Side-chain swaps in a minibinder against a Clostridium Hpt domain

The target is an Hpt domain-containing protein from an unclassified Clostridium, and the sequence shown may be just one domain of it.

Target sequence: MNENFKTALVEAGVDVEGSIRRFCGNEGLYEKFLMKFLADDNFDKMEPAFRDNDFDTALIAAHTLKGVSANLGINRVYEIASEIVNLIRNEKYEDAKGLYNNFENAYKEIYQIIEHEQR

The site is mostly helical. It offers nonpolar surface at L29, F33, G67, V68 and L72, basic side chains at R21, R22, K32, K36 and R89, and polar ones at H63, T64 and N71. F23, C24 and N26 lie in a loop.

Starting binder, 93 residues: NHEYLEAFAELLRVFKKNPKYWEEVEDEFEDLLDRAERGEPLTLEEAQELAAEFRYVFDTYGGSDDDEDDYDYVDSDEFDDAYQRLLAALRNQ

Predicted complex (target, then binder):
């Protein structure tokens, strides 16, 4: 695992060390699974769902991204996704929509770090 | 190699408690059983990857605190215990 890549992830709040431990201590395996973040299409569903007040779709997408982020140790995405899920389940829909820009920023930061290393 | 197979069997038992998880891992478990019957054990790398796939399924389908209120959920402590035994078995190769 490239040291610059590891540093970029840590600076973005990713629990790299804890995640590697959960991946059998195998850095290459963890890196392989980080590429799943690029392949996940749930983020692309979030903005249209919120715009259309389709909170069932928004909930499913946010809940899945919460789980993916927990698996990969992507703490910033996990925390915001968790809050979105909680707000939707408590029918606080406008509060959930209000978090979208923060969620987008956190998601895109991680996506760009992983995408850059893929090259 | 008996130790990691027993650890995978324990994870299978935990997953079977929740039909949502079982549908996601059933093919992987069937492949593992078929290989064991043919005497074709997994390499260490294959076993590590399969363990990671099972963790991914758990985390994405039912490992969240949202699922702890569901009667059919898999207890996160029970999964973590089984998973840690699997990791230990893989390290002791």
């Amino acid at each position: 695992m490239n040291e610059n890549f590891k540093t970029a992830l840590v600076e973005a709040g990713v629990d790299v060390e804890g995640s590697i431990r959960r991946f059998c201590g195998n850095e290459g395996l963890y890196e392989k699974f980080l590429m799943k973040f690029l392949a996940d299409d749930n983020f692309d569903k979030m903005e249209p769902a919120f715009r259309d007040n389709d909170f069932d779709t928004a909930l499913i997408a946010a809940h899945t991204l919460k789980g993916v982020s927990a698996n990969l140790g992507i703490n910033r995405v996990y925390e915001i996704a968790s809050e979105i899920v909680n707000l939707i389940r408590n029918e606080k829909y406008e509060d959930a929509k209000g978090l979208y820009n923060n969620f987008e920023n956190a998601y895109k930061e991680i996506y760009q770090i992983i995408e850059h290393e893929q090259r | 190699n008996h130790e990691y197979l027993e650890a995978f069997a324990e994870l299978l038992r935990v997953f079977k408690k929740n039909p949502k998880y079982w549908e996601e891992v059933e093919d992987e478990f069937e492949d593992l059983l078929d290989r064991a019957e043919r005497g074709e054990p997994l390499t260490l790398e294959e076993a590590q990857e399969l363990a990671a796939e099972f963790r991914y399924v758990f985390d994405t389908y039912g490992g969240s605190d949202d699922d702890e209120d569901d009667y059919d959920y898999v207890d996160s402590d029970e999964f973590d215990d089984a998973y840690q035994r699997l990791l230990a078995a893989l390290r002791n190769q």

Every structure and binding effect described here is computed, and none has been measured. Swaps are always in the binder. Each variant is made from, and compared with, the best design so far, called the working design.

1. Would R55->L + T60->I make the binder better? Prediction: probably, yes. Both positions are in helix 4. R55 puts a positive charge near the target's R22, whereas leucine packs against R22 and F23. T60 only grazes the target's G67 and V68, while isoleucine rests against them. The binder's D59 also gains a salt bridge to R22, though its Y56 loses contact with V68. Relieved repulsion and added packing are both plausible causes, and this variant cannot separate them. Both swaps enter the working design.

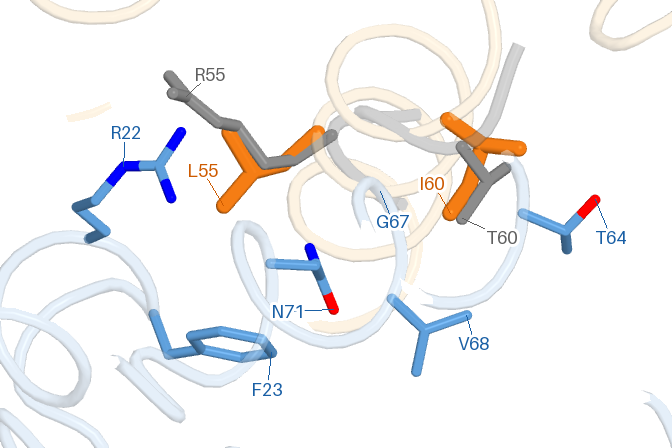
R55->L + T60->I near target R22, F23, G67 and V68, with old side chains gray, new ones orange and target residues blue. Here and below, any dashes link polar atoms that lie close in one sampled model; the text goes by what most predictions agree on, which may be fewer bonds.

2. Does F29->Y improve the predicted affinity for the target? Prediction: yes, affinity improves. In helix 3, phenylalanine has no lasting contact with the target, and tyrosine just brushes its K32 and F33. More changes elsewhere: binder E28 pairs with target K32, Y56 regains V68 and L90 meets C24, while L55 loses F23. The added hydroxyl may favor a slightly different seating of the binder. Y29 is carried forward.

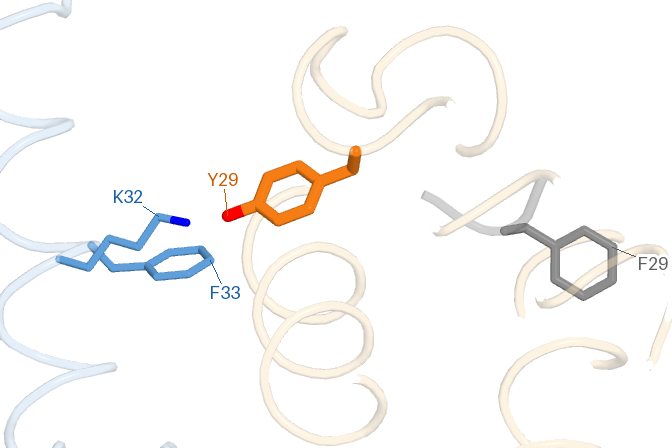
F29->Y beside target K32 and F33, with the old binder laid onto the new pose.

3. What is S64->D expected to do to affinity? Prediction: it leaves it about the same. Serine and aspartate at this loop position both make only glancing contact with the target's H63, so the new charge seems to find no useful partner. The working design keeps S64.

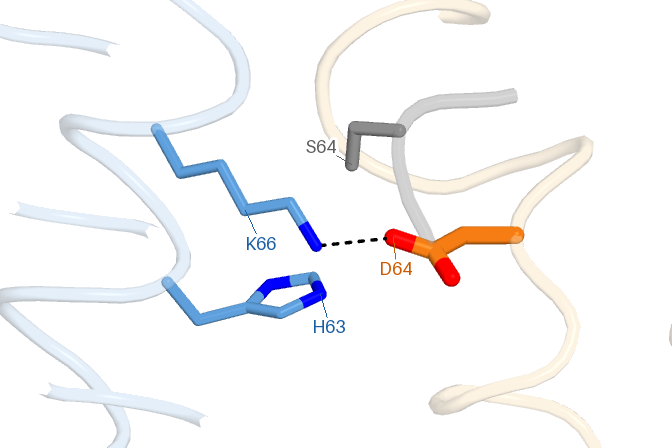
S64->D near target H63 and K66, with the old binder laid onto the new pose.

4. Does the D59->I variant still hold onto the modelled target as well as before? Prediction: no, it holds on less well. From helix 4, D59 forms a salt bridge with the target's R22 and both packs against and hydrogen-bonds to N71. Isoleucine packs against G67 and N71 but can make neither polar bond, and binder Y56 loses V68 and N71. Nonpolar contact appears to be a poor substitute here, and D59 stays.

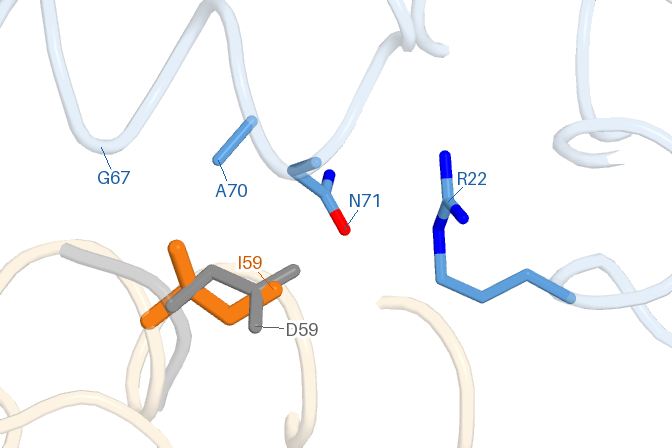
D59->I among target R22, G67, A70 and N71.

5. Does D65->E weaken the predicted binding? Prediction: no, binding is essentially unchanged. This loop aspartate only skims the target's H63, K66 and R89 in the working design, and the longer glutamate makes no lasting contact. There is apparently little to lose. The swap is not kept.

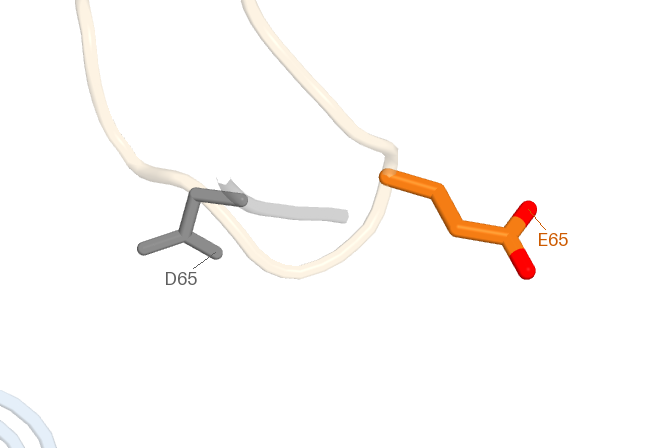
D65->E, with the old binder laid onto the new pose and no target residue close enough to draw.

6. Would L55->W make the binder better? Prediction: probably not; it looks worse. Leucine in helix 4 lies against the target's R22, and tryptophan reaches F23 as well. However, the salt bridge from binder D59 to R22 disappears. The bulky ring may disturb that pairing, at a cost its extra packing does not repay. L55 stays.

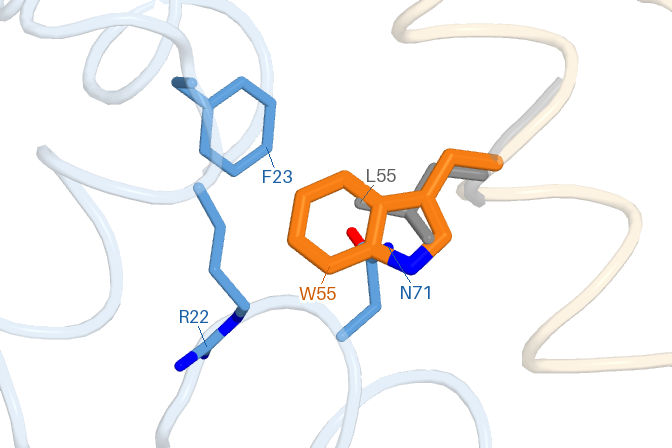
L55->W near target R22, F23 and N71.

7. Does L55->V + D59->H + Y83->N improve the predicted affinity? Prediction: no, affinity drops sharply. In helix 4, the shorter V55 leaves the target's R22 and only grazes N71, while H59 packs against A70 and N71 without aspartate's salt bridge or hydrogen bond. In helix 5, N83 loses tyrosine's hydrogen bond to the R22 backbone. Binder Q48 also loses its bond to target N26. Letting go of R22 probably matters, although no single swap can be blamed. None is kept.

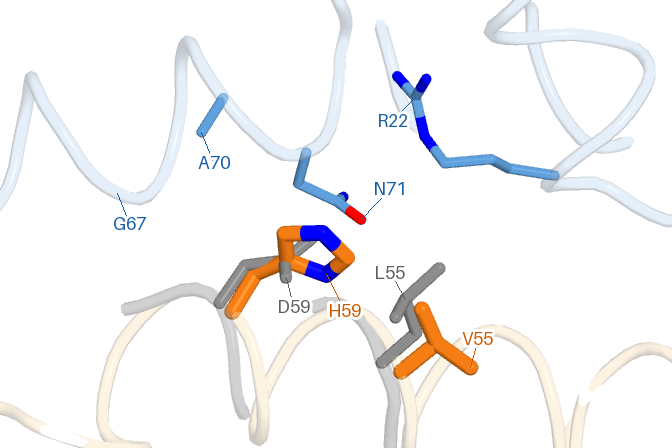
L55->V + D59->H near target R22, G67, A70 and N71.

8. What is E26->W expected to do to affinity? Prediction: it reduces it. The loop glutamate forms a salt bridge with the target's K36, and tryptophan finds no lasting contact to replace it. Binder L55 gains target F23, but E28 loses K32, Y56 loses V68 and L90 loses C24. The charge pair may help hold the binder in position, and E26 stays.

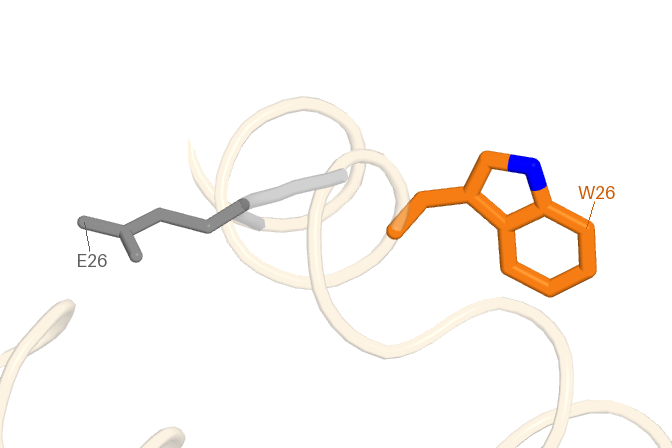
E26->W, with the old binder laid onto the new pose and no target residue close enough to draw.

9. Does the D65->V variant still hold onto the modelled target as well as before? Prediction: yes, about as well. Valine gives up the loop aspartate's faint contacts with target H63, K66 and R89. Since glutamate is also neutral in effect, charge at this position seems to matter little. The working design is unchanged.

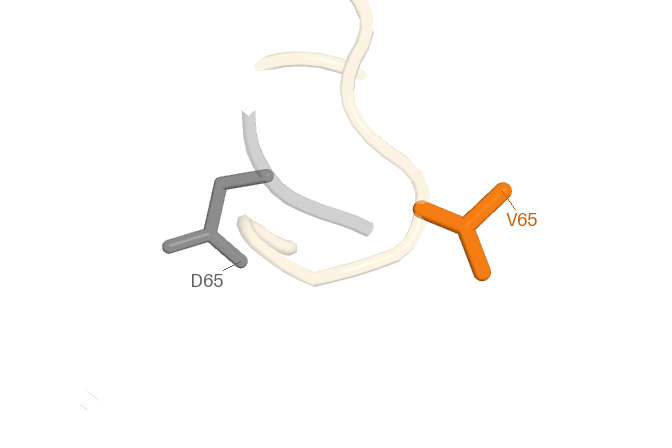
D65->V, with the old binder laid onto the new pose and no target residue near enough to show.

10. Does E28->A weaken the predicted binding? Prediction: yes, it is weaker. Alanine in helix 3 cannot make glutamate's salt bridge to the target's K32 and has no steady contact of its own. Binder E53 and L55 gain packing against target F33 and F23 respectively, while Y56 loses V68 and L90 loses C24. As at position 26, an acid facing a lysine appears valuable, so E28 stays.

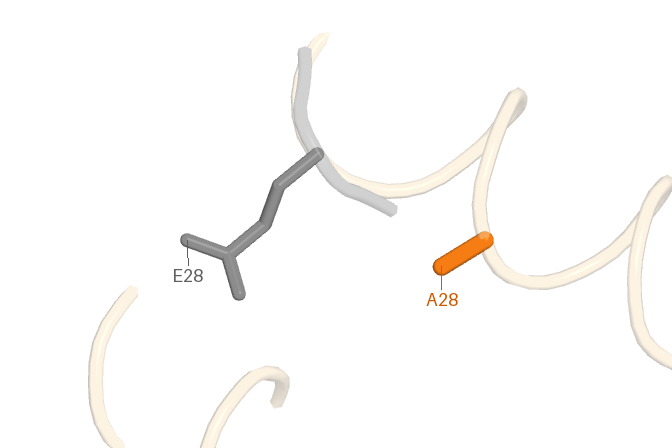
E28->A, with the old binder laid onto the new pose and no target residue within drawing range.

11. Would I60->A make the binder better? Prediction: probably not; it looks unchanged. Isoleucine in helix 4 packs against the target's G67 and V68, whereas alanine only brushes these and T64. Binder Y61 now meets target T64 and E53 meets F33, though L55 loses R22. Either the new contacts compensate or isoleucine's packing is worth little. The working design keeps I60.

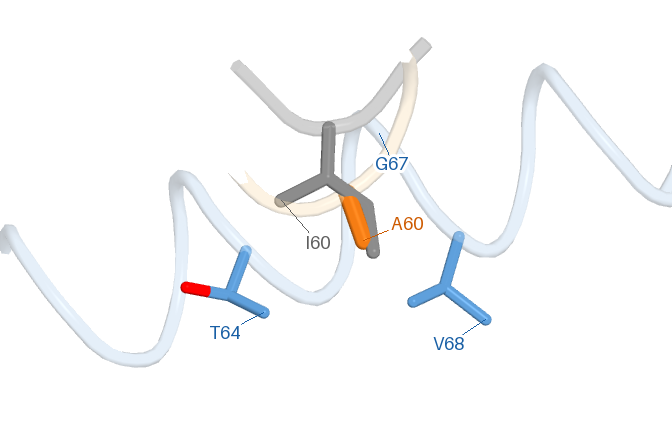
I60->A facing target T64, G67 and V68.

12. Does Y29->W + E49->W + L55->E improve the predicted affinity? Prediction: no, affinity falls steeply. In the working design, Y29 of helix 3 grazes the target's K32 and F33. In helix 4, E49 packs against target L29 and pairs with K32, and L55 lies against R22. The variant cannot be placed reliably on the target, so no new contacts explain the result. Crowding by the tryptophans is only a guess. All three swaps are dropped.

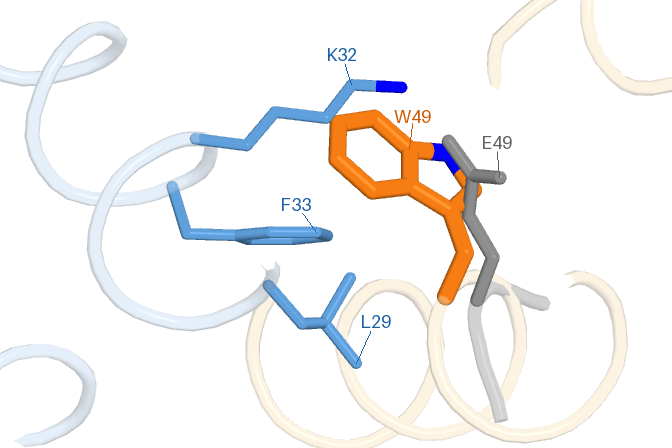
E49->W near target L29, K32 and F33, with the variant laid onto the earlier design's pose.

13. What is Y29->Q + Y56->V expected to do to affinity? Prediction: it reduces it. Glutamine in helix 3 loses tyrosine's light touch on the target's K32 and F33. In helix 4, Y56 spans target F33, K36, V68 and N71, but valine reaches only F33 and N71. Binder E28 loses target K32 and L90 loses C24, while L55 gains F23. Poorer coverage of the central surface is a plausible cause, though either swap could be responsible. Both tyrosines stay.

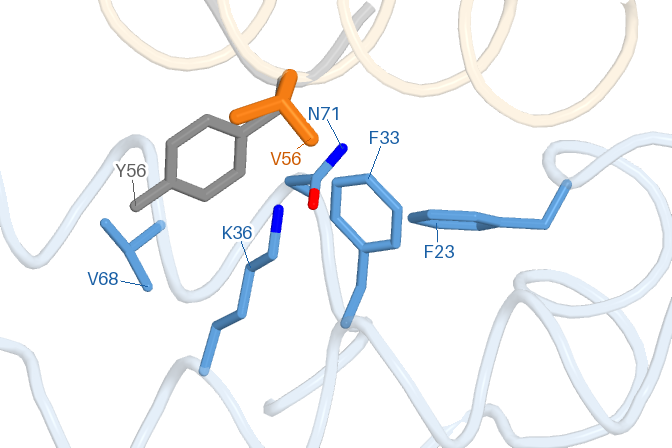
Y56->V among target F23, F33, K36, V68 and N71.

14. Does the E26->K + Q48->E + D70->G variant still hold onto the modelled target as well as before? Prediction: no, it holds on less well. Lysine at loop position 26 cannot pair with the target's K36. In helix 4, E48 preserves glutamine's packing against target C24 and its hydrogen bond to N26. G70, in a loop, loses a faint contact with target H63. Binder E28 also loses K32, and Y56 loses K36 and V68, while L55 gains F23. The charge reversal is the likeliest cause, given variant 8, but is not isolated here. Nothing is carried forward.

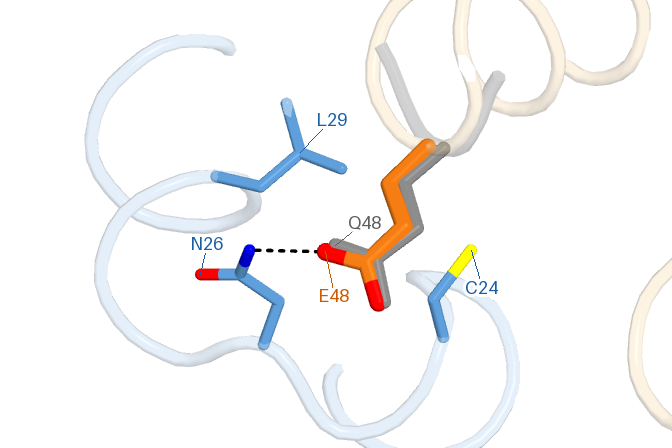
Q48->E beside target C24, N26 and L29.

15. Does E49->H + Y56->W + S64->D weaken the predicted binding? Prediction: no, it strengthens it. In helix 4, H49 still packs against the target's L29 but gives up glutamate's salt bridge to K32. W56 keeps tyrosine's contacts with target F33, K36, V68 and N71 and extends to L72. In the loop, D64 loses serine's slight contact with target H63. Fuller burial of nonpolar surface by tryptophan is an appealing explanation, especially as S64->D alone does little, but the credit belongs to the combination. All three swaps join the working design.

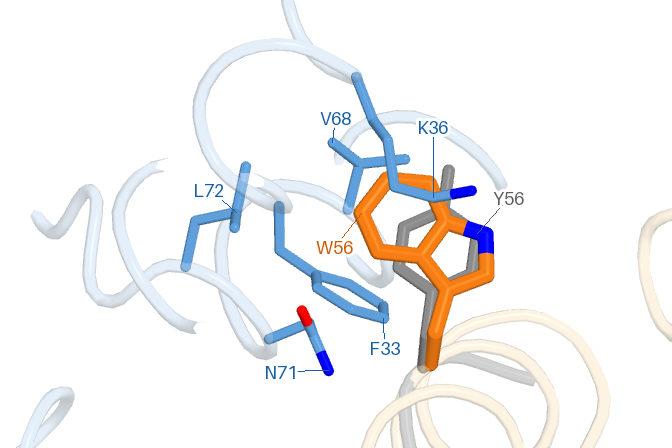
Y56->W among target F33, K36, V68, N71 and L72.

16. Would Q84->E make the binder better? Prediction: probably not; it looks unchanged. Glutamine in helix 5 has no lasting contact with the target, and glutamate forms a salt bridge with its R21. The new contact brings no clear benefit, perhaps because water competes for both charges. Q84 stays.

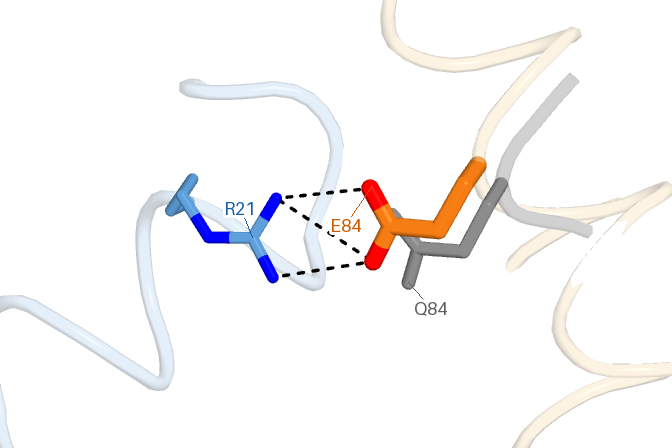
Q84->E beside target R21.

17. Does I60->M improve the predicted affinity? Prediction: no, affinity drops by a large margin. Isoleucine in helix 4 rests against the target's G67 and V68, while methionine packs against T64 and V68. That modest shift does not explain so large a loss. Since alanine is tolerated in an earlier working design, the longer side chain may simply fit badly. I60 stays.

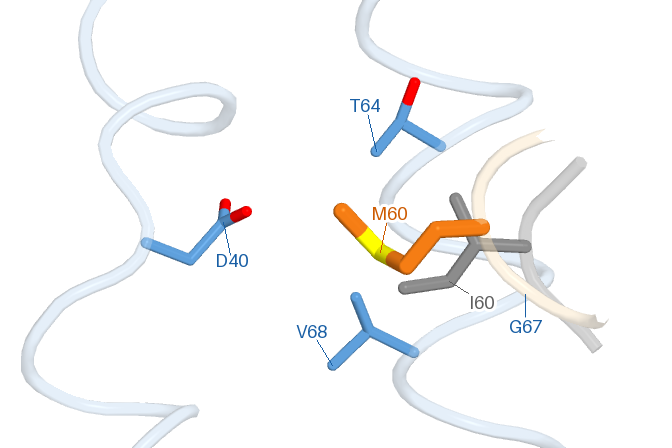
I60->M near target D40, T64, G67 and V68.

18. What is L90->I expected to do to affinity? Prediction: it leaves it about the same. Both side chains pack against the target's C24 from helix 5, suggesting that this contact tolerates either branching pattern. The working design keeps L90.

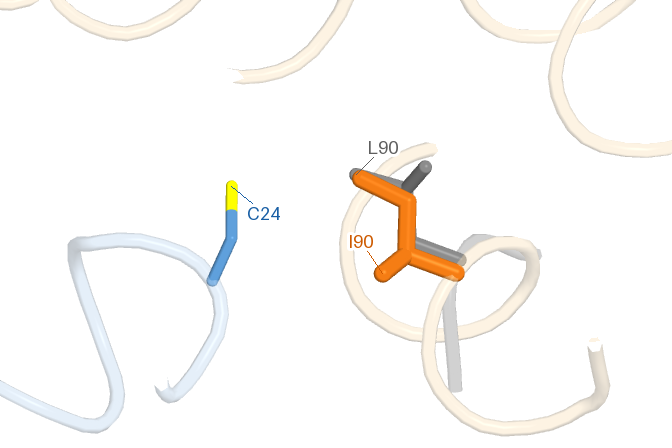
L90->I beside target C24.

The best design overall is variant 15, which carries F29->Y + E49->H + R55->L + Y56->W + T60->I + S64->D relative to the start. It is predicted to bind far better than the starting design, and its interface is modelled with confidence.

Final sequence: NHEYLEAFAELLRVFKKNPKYWEEVEDEYEDLLDRAERGEPLTLEEAQHLAAEFLWVFDIYGGDDDDEDDYDYVDSDEFDDAYQRLLAALRNQ

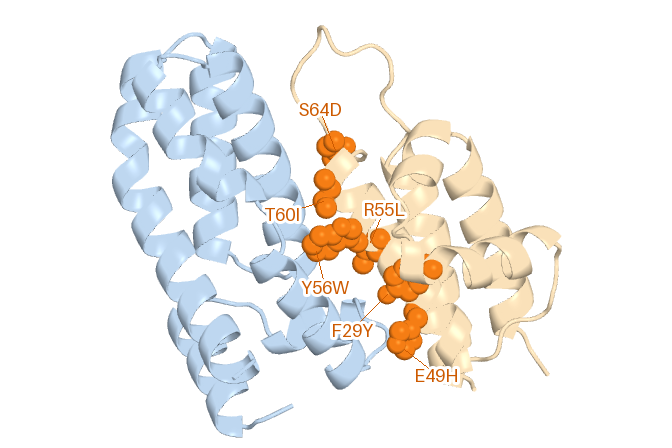
The whole final complex, with the target pale blue, the binder pale orange and the side chains that differ from the start as orange spheres.

The predictions favor a binder whose helix 4 covers the target's central nonpolar surface. That means a large aromatic at binder position 56, spanning target F33, V68 and L72, with A52 against F23, L29 and F33. A compact side chain, isoleucine or alanine, suits position 60 opposite G67 and V68. Binder Q48, L87 and L90 pack against target C24, and H49 against L29.

Around this core, the predictions favor well-placed polar partners. Target R22 is met by leucine at binder position 55, a backbone hydrogen bond from Y83 and a salt bridge from D59, which also bonds to N71. Acids at binder positions 26 and 28 pair with target K36 and K32 respectively, and E53 also pairs with K36. Tyrosine is preferred to phenylalanine at binder position 29, where it hydrogen-bonds to K32 in the final model.

The predictions argue against removing the acids at binder positions 26, 28 or 59, and against tryptophan at 55 or methionine at 60. Positive charge facing R22 or K36 also looks unfavorable, although that evidence comes from combined swaps. The single swaps tried at binder positions 64, 65, 84 and 90 make little predicted difference, even where one adds a salt bridge.